Engineer: The surface this nanobody covers on its target, a VOC family protein from Streptomyces, takes in a strand and the loop after it, a second loop with small side chains and prolines, and parts of nearby helices.

The target sequence is: MTILKTYARLWTDSLDGALPLLRELTGAEPDLRLGFEAVELAAIGDFLVIAGPAEERATYAHASATVVVDDLDACQATLTASGATLTTPLAAGPTGRFLYARHADGAEVEYVEWVPELVQRIIRP

The starting nanobody is: EVQLLESGGGEVQPGGSLRLSCAASGFTFSDNPMHWYRQAPGKQREWVSTIGFFGTTRYASSVKGRFTISRDNAKNTLYLQMSSLRAEDTAVYYCAKSELDIDELKAVYYWGQGTLVTVKP

Here is the predicted structure of the unmutated complex.
């Protein structure tokens, strides 16, 4: 099991309002931009921006990071063996599979396994 | 060809209940997360609920505790049980399937034609 990419999560009202600063800071354009549930998501540099009304994005505010792994089943086994609990069990989304885990120390993180084509496009171009 | 056909909409009084159904075809239903969205007159379409193929459910804060999403994989059917309905729940409700467009790095959504739910004042 290998961590492929780690994103710091940012929460905002509007993606268009947040992106100008992030473009300047990172020197990059968003790699991935999509709607998901009640929010919009954008991956830019090492940031994952989660945009939407405060009450809807509050669902995601408990996790500090999104970590892309190459083997989510192995990741889940390691997390469980360490005493972590799944606050969102394994689920599917448009980019692949994901889960949320609260580590034994209280940190909460989203772990995601992207479909191979997305890994090739964003991580190993 | 992906097809999604919603049914079960109608008029109800405040506090009433309805059950929406969505018949799905043209893809492997059990392998796909499924969604409900809604659109009130003059407003943008908004997410209501999602159910994954592992059975995980998620809800918009405005409907949590009042709506229940479920699926029957043997019948290729998605459901939304709505209870404690309010005037603000009046909308056309859409069944949806999403997938990632790898070339554009964006989600692509497939929509049903919608079913109207009206909660009378």
């Amino acid at each position: 099991m290998t961590i492929l990419k780690t994103y710091a999560r940012l929460w905002t009202d509007s993606l268009d309002g947040a992106l100008p600063l992030l473009r300047e800071l990172t020197g990059a354009e968003p790699d991935l931009r999509l709607g998901f549930e009640a929010v919009e998501l954008a991956a830019i540099g090492d940031f994952l921006v989660i945009a939407g009304p405060a009450e809807e994005r509050a669902t995601y505010a408990h996790a500090s990071a999104t970590v892309v792994v190459d083997d989510l089943d192995a990741c889940q086994a390691t997390l469980t063996a360490s005493g972590a609990t799944l606050t969102t069990p394994l689920a599917a989304g448009p980019t692949g599979r994901f889960l949320y885990a609260r580590h034994a120390d209280g940190a909460e993180v989203e772990y995601v396994e992207w479909v191979p084509e997305l890994v090739q496009r964003i991580i190993r171009p | 060809e992906v097809q999604l056909l919603e049914s079960g909409g109608g008029e109800v009084q405040p506090g009433g209940s309805l059950r929406l159904s969505c018949a799905a075809s043209g893809f492997t239903f059990s392998d796909n997360p499924m969604h409900w969205y809604r659109q009130a007159p003059g407003k943008q379409r908004e997410w209501v609920s999602t159910i994954g193929f592992f059975g995980t459910t998620r809800y918009a804060s405005s409907v949590k505790g009042r709506f229940t999403i479920s699926r029957d994989n043997a019948k290729n059917t998605l459901y939304l049980q709505m209870s404690s309905l309010r005037a603000e729940d009046t909308a056309v409700y859409y069944c949806a399937k999403s997938e990632l467009d790898i070339d554009e790095l964006k989600a692509v959504y497939y929509w049903g034609q919608g079913t109207l739910v009206t909660v009378k004042p």

Analyst: Every effect on binding discussed here, like every structure, is computed rather than measured. Numbering runs sequentially along each chain, with no antibody scheme. Each variant is compared with the working design, meaning the best one so far.

Engineer: In the binder's CDR3, Leu100 rests against the target's helical Leu118. What does L100G do?

Analyst: The variant is predicted to bind far more weakly, so Leu100 stays. Its placement on the target is too uncertain to describe contacts. Glycine probably costs a hydrophobic contact and also loosens the loop.

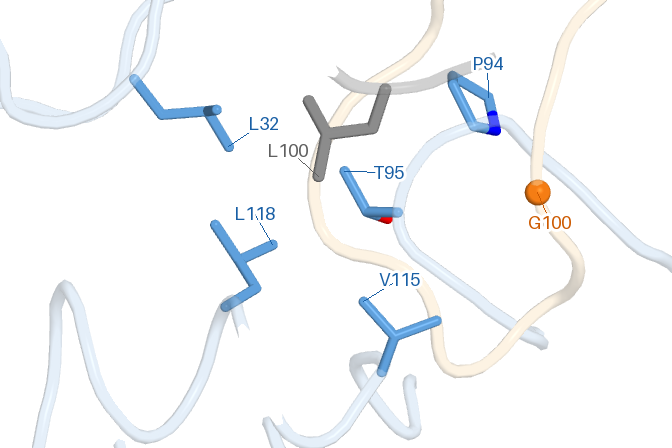
L100G laid onto the earlier design's pose, with the old side chain gray, the new residue orange, and target residues including Pro94, Thr95 and Leu118 blue. Dashes in these pictures mark polar contacts in a single prediction; the text goes by what most predictions agree on, which may be fewer bonds.

Engineer: CDR3's Tyr109 hydrogen-bonds to the backbone of target Gly35. What about removing its hydroxyl with Y109F?

Analyst: The modelled interaction is about the same, and tyrosine is kept. Phenylalanine makes no lasting target contact, which suggests that the hydrogen bond contributes little.

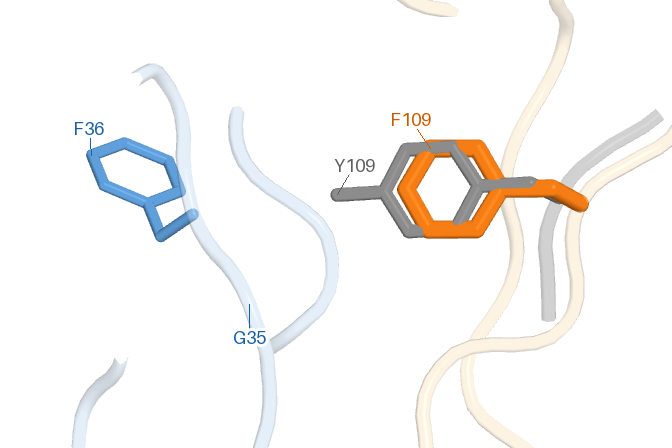
Y109F beside target Gly35 and Phe36.

Engineer: Ser98, also in CDR3, has no consistent contact with the target. How does S98Y fare?

Analyst: It is predicted to bind far more tightly and becomes the working design. Tyr98 lies against target Phe36 and Pro94, probably filling a hydrophobic space that serine cannot span. Binder Thr50 also gains a hydrogen bond to target Glu37, while binder Leu105 loses target Ile122.

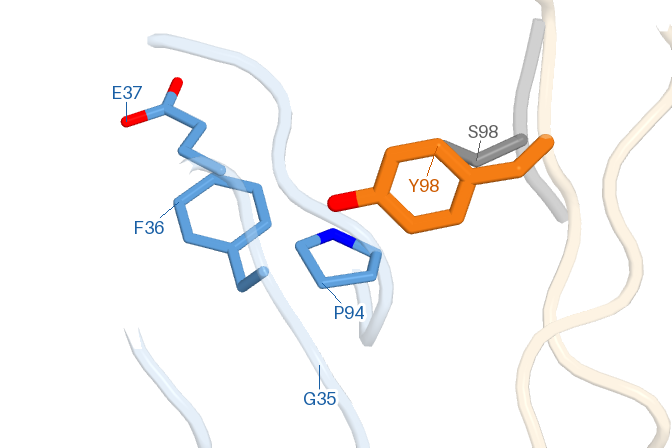
S98Y with target Gly35, Phe36, Glu37 and Pro94.

Engineer: What if Y98N replaces that ring against Phe36 and Pro94 with an amide?

Analyst: The modelled interaction gets weaker, so Tyr98 remains. Asn98 holds no steady contact, and the Thr50 hydrogen bond disappears. Like serine, asparagine seems too short and polar for this patch.

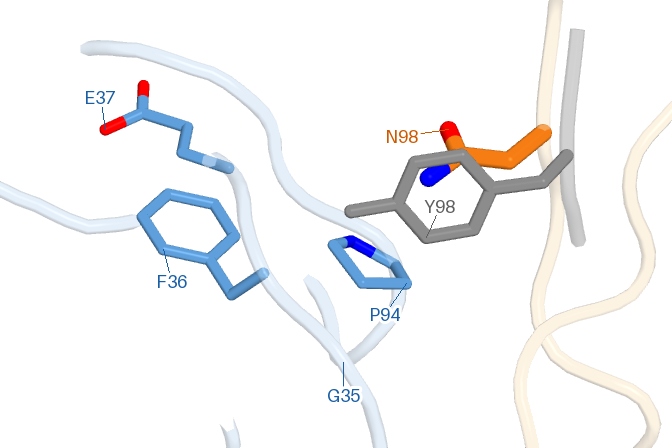
Y98N with target Gly35, Phe36, Glu37 and Pro94.

Engineer: CDR3's Ile102 touches target Glu117 and Leu118, and its backbone hydrogen-bonds to target Arg121. What happens with I102F?

Analyst: Predicted binding is far weaker, and isoleucine stays. Phe102 keeps those contacts and adds target Val115, though binder Thr50 loses its bond to Glu37. The local contacts don't explain the drop; perhaps the bulky ring shifts how the binder sits.

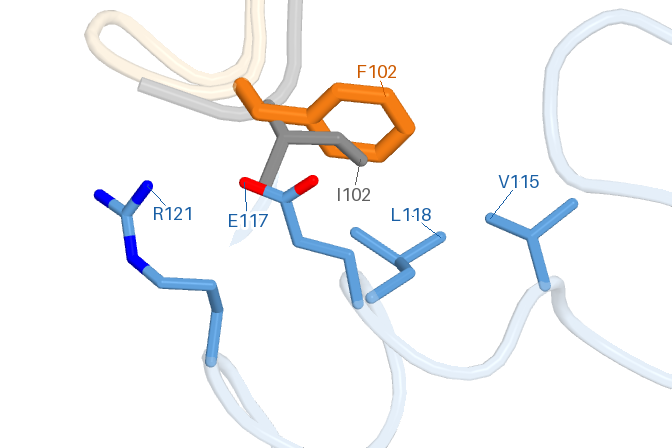
I102F among target Val115, Glu117, Leu118 and Arg121.

Engineer: In CDR2, Arg58 lies against target Glu37, forms a salt bridge with it and hydrogen-bonds to target Tyr60. What does R58K give?

Analyst: This variant is predicted to bind more weakly and is set aside. Lysine keeps those interactions, but binder Tyr98 loses target Phe36, and binder Tyr109 loses its bond to Gly35. Arginine's longer reach and broad charged tip may allow a better overall fit.

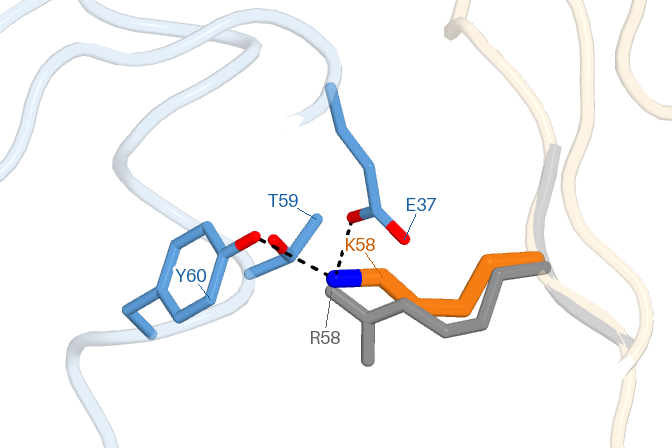
R58K near target Glu37, Thr59 and Tyr60.

Engineer: Back at binder Tyr98, against target Phe36 and Pro94, what about Y98F?

Analyst: The modelled interaction is essentially unchanged, so tyrosine carries on. Phenylalanine touches the same residues, implying that the ring matters more than the hydroxyl.

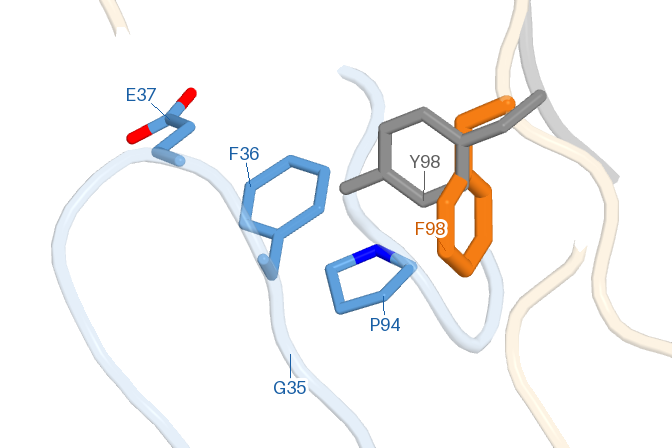
Y98F with target Gly35, Phe36, Glu37 and Pro94.

Engineer: And Y109N, at the binder tyrosine that bonds to the target's Gly35 backbone?

Analyst: The modelled interaction gets much weaker, and the edit is dropped. Asn109 has no stable target contact. Binder Thr50 loses its bond to target Glu37, while Tyr98 gains one to that residue's backbone. Since phenylalanine is tolerated, the missing ring is the likelier cause, perhaps because it supports CDR3's shape.

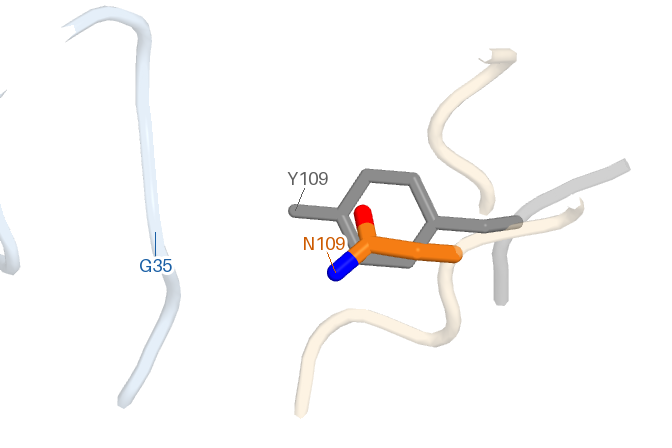
Y109N beside target Gly35.

Engineer: CDR2's Phe53 sits against Ala92 in a target loop. How does F53N compare?

Analyst: It is predicted to bind more tightly, so Asn53 joins Tyr98 in the working design. Asparagine still touches Ala92 and now hydrogen-bonds to its backbone, while binder Leu100 picks up target Thr95. The exposed loop backbone seems to favor a polar partner.

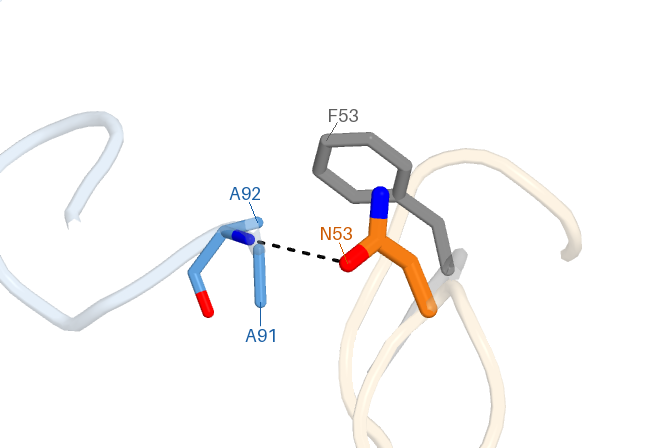
F53N beside target Ala91 and Ala92.

Engineer: With Asn53 touching and hydrogen-bonding to target Ala92, what does N53I do?

Analyst: Much weaker binding is predicted, so asparagine stays. Ile53 makes no persistent contact, and binder His35 loses its contact with target Phe36. Isoleucine is similar in size, but its side chain cannot hydrogen-bond, which probably accounts for part of the loss.

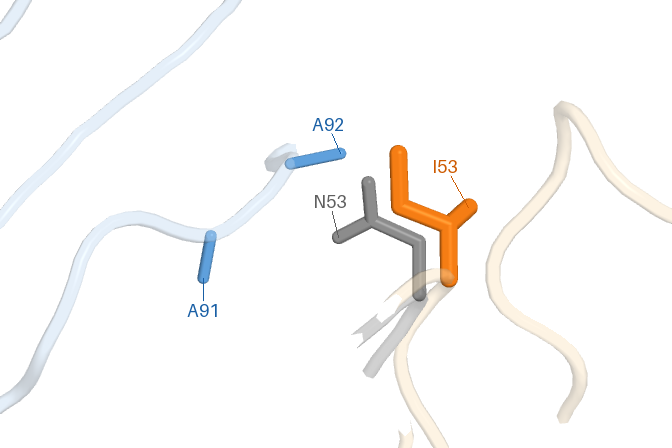
N53I beside target Ala91 and Ala92.

Engineer: Binder Ile102 meets the target helix at Glu117, Leu118 and Arg121. What about I102L?

Analyst: Predicted binding hardly moves, and Ile102 is retained. Leucine trades target Leu118 for Val115 and keeps the rest. Binder Leu100 loses target Thr95, and binder Leu105 loses target Leu32. The site apparently accepts either aliphatic shape more readily than a phenyl ring.

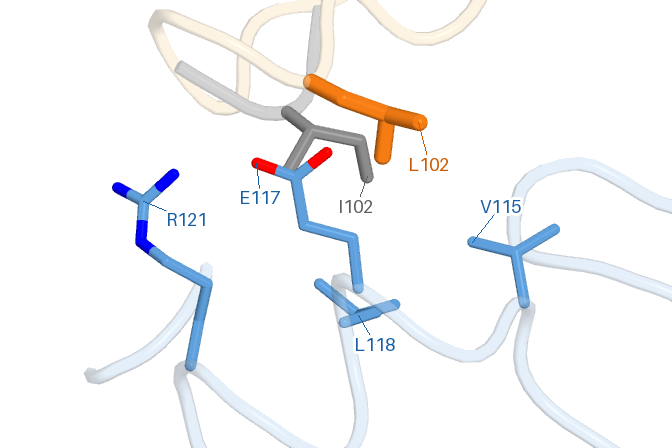
I102L among target Val115, Glu117, Leu118 and Arg121.

Engineer: CDR3's Ala107 only grazes Leu34 and Gly35 on the target strand. What comes of A107V?

Analyst: The modelled interaction stays about level, leaving the working design as it is. Valine settles against Leu34, while binder Leu100 loses target Thr95, so a small gain and a small loss may cancel.

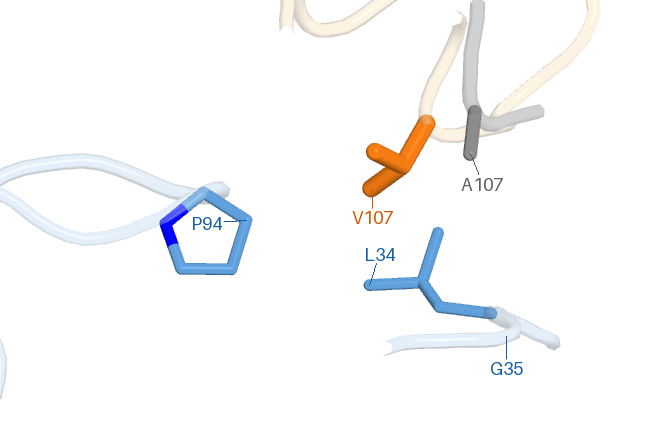
A107V with target Leu34, Gly35 and Pro94.

Engineer: In the working design, Tyr109 now just brushes target Gly35, Phe36 and Glu37. How does Y109W fare?

Analyst: It is predicted to bind more weakly, so tyrosine stays. Trp109 finds no steady contact. Target contacts explain little here, but the variants together suggest a space suited to a single aromatic ring.

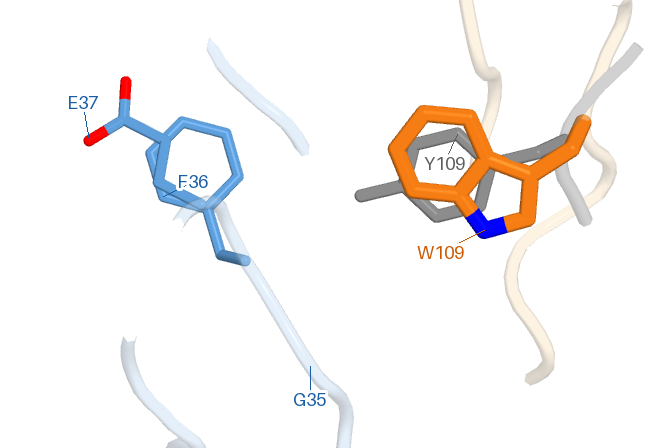
Y109W near target Gly35, Phe36 and Glu37.

Engineer: N53R puts a long, charged side chain where the binder's asparagine bonds to the backbone of target Ala92. What follows?

Analyst: The modelled interaction gets far weaker, and Asn53 remains. Arginine only skims Ala92, and the binder loses both the His35 contact with Phe36 and the Thr50 bond to Glu37. Arginine can donate hydrogen bonds but is probably too long to place one here.

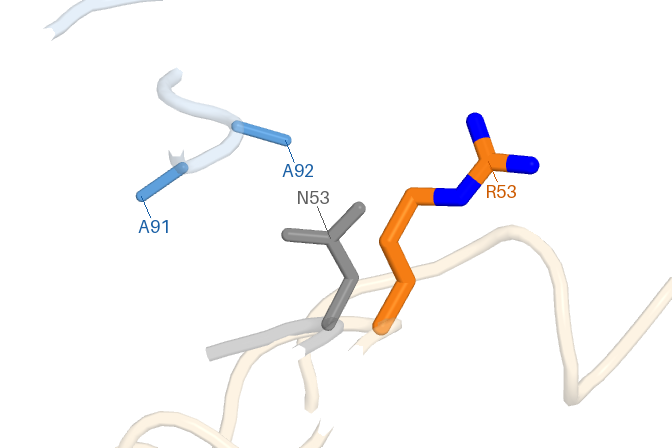
N53R beside target Ala91 and Ala92.

Engineer: And N53S, which swaps that same partner of Ala92 for a small polar residue?

Analyst: Serine is predicted to bind far more weakly and is not adopted. It scarcely reaches Ala92, while binder Tyr98 loses target Phe36 and binder Leu100 loses target Thr95. Polarity seems insufficient without asparagine's reach and geometry.

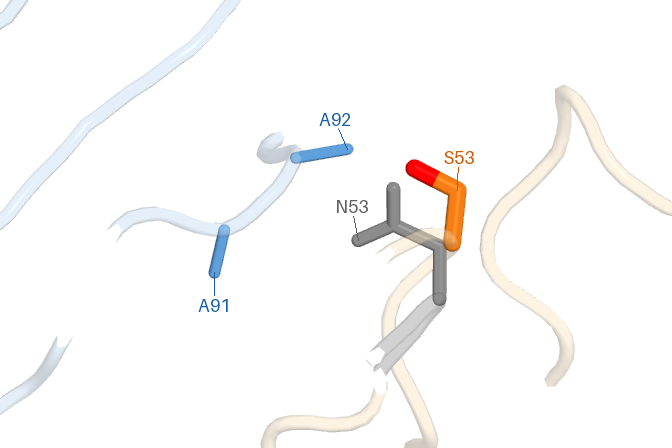
N53S beside target Ala91 and Ala92.

Engineer: Binder Arg58 now hydrogen-bonds to target Thr59 and Tyr60, besides its contact and salt bridge with Glu37. What does R58N do?

Analyst: The modelled interaction weakens, so arginine is kept. Asn58 touches and hydrogen-bonds to Glu37, but the salt bridge and the other bonds are gone, and binder His35 loses target Phe36. Taken with lysine, this suggests that both charge and shape count.

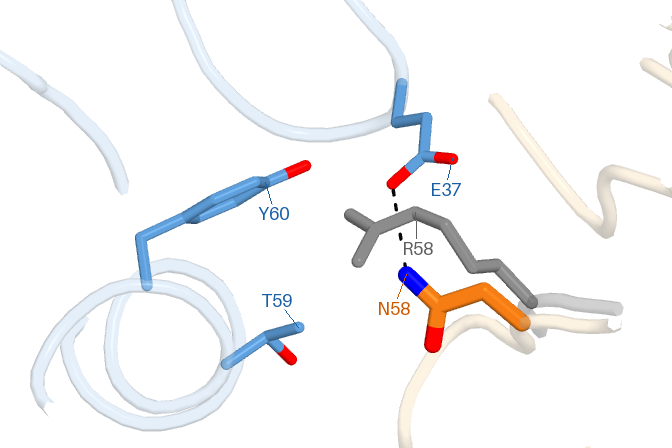
R58N near target Glu37, Thr59 and Tyr60.

Engineer: What about A107L, at the binder alanine that lightly touches target Leu34 and Gly35?

Analyst: This variant is predicted to bind more tightly and becomes the working design. Leu107 contacts both Leu34 and target Pro94, probably bridging strand and loop where valine falls short. Binder Tyr98 adds target Gly93, although His35 loses Phe36 and Leu100 loses Thr95.

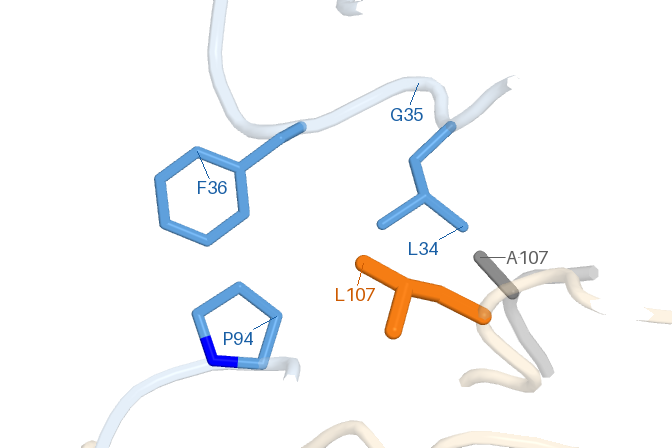
A107L with target Leu34, Gly35, Phe36 and Pro94.

Engineer: Which design comes out best overall?

Analyst: The one carrying S98Y, F53N and A107L. It is predicted to bind far more tightly than the start, and its interface is modelled with confidence.

Its sequence is: EVQLLESGGGEVQPGGSLRLSCAASGFTFSDNPMHWYRQAPGKQREWVSTIGNFGTTRYASSVKGRFTISRDNAKNTLYLQMSSLRAEDTAVYYCAKYELDIDELKLVYYWGQGTLVTVKP

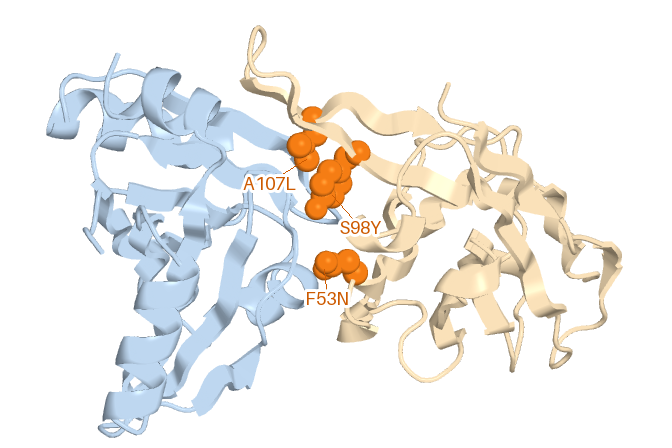
The whole final complex, with the target pale blue, the binder pale orange, and the side chains changed by F53N, S98Y and A107L as orange spheres.

Engineer: So what does this target want from a binder?

Analyst: The predictions favor a CDR3 that covers the target's hydrophobic patches. That means tyrosine or phenylalanine at binder position 98 against target Phe36 and Pro94, and leucine at 107 spanning target Leu34 and Pro94. By the target helix around Leu118, they favor binder Leu100 and isoleucine or leucine at 102. Position 109 does best with tyrosine or phenylalanine, despite little direct contact.

In CDR2, they favor closely matched polar groups: Asn53 for the backbone of target Ala92, and Arg58 for target Glu37. Binder Pro33, Trp47, Thr50, Phe54, Ser61, Asp103 and Leu105 also meet the target, but no variant tests their preferences.

The choices predicted to weaken binding are glycine at 100, small polar residues at 98, phenylalanine at 102, asparagine or tryptophan at 109, lysine or asparagine at 58, and hydrophobic, longer or shorter replacements for Asn53.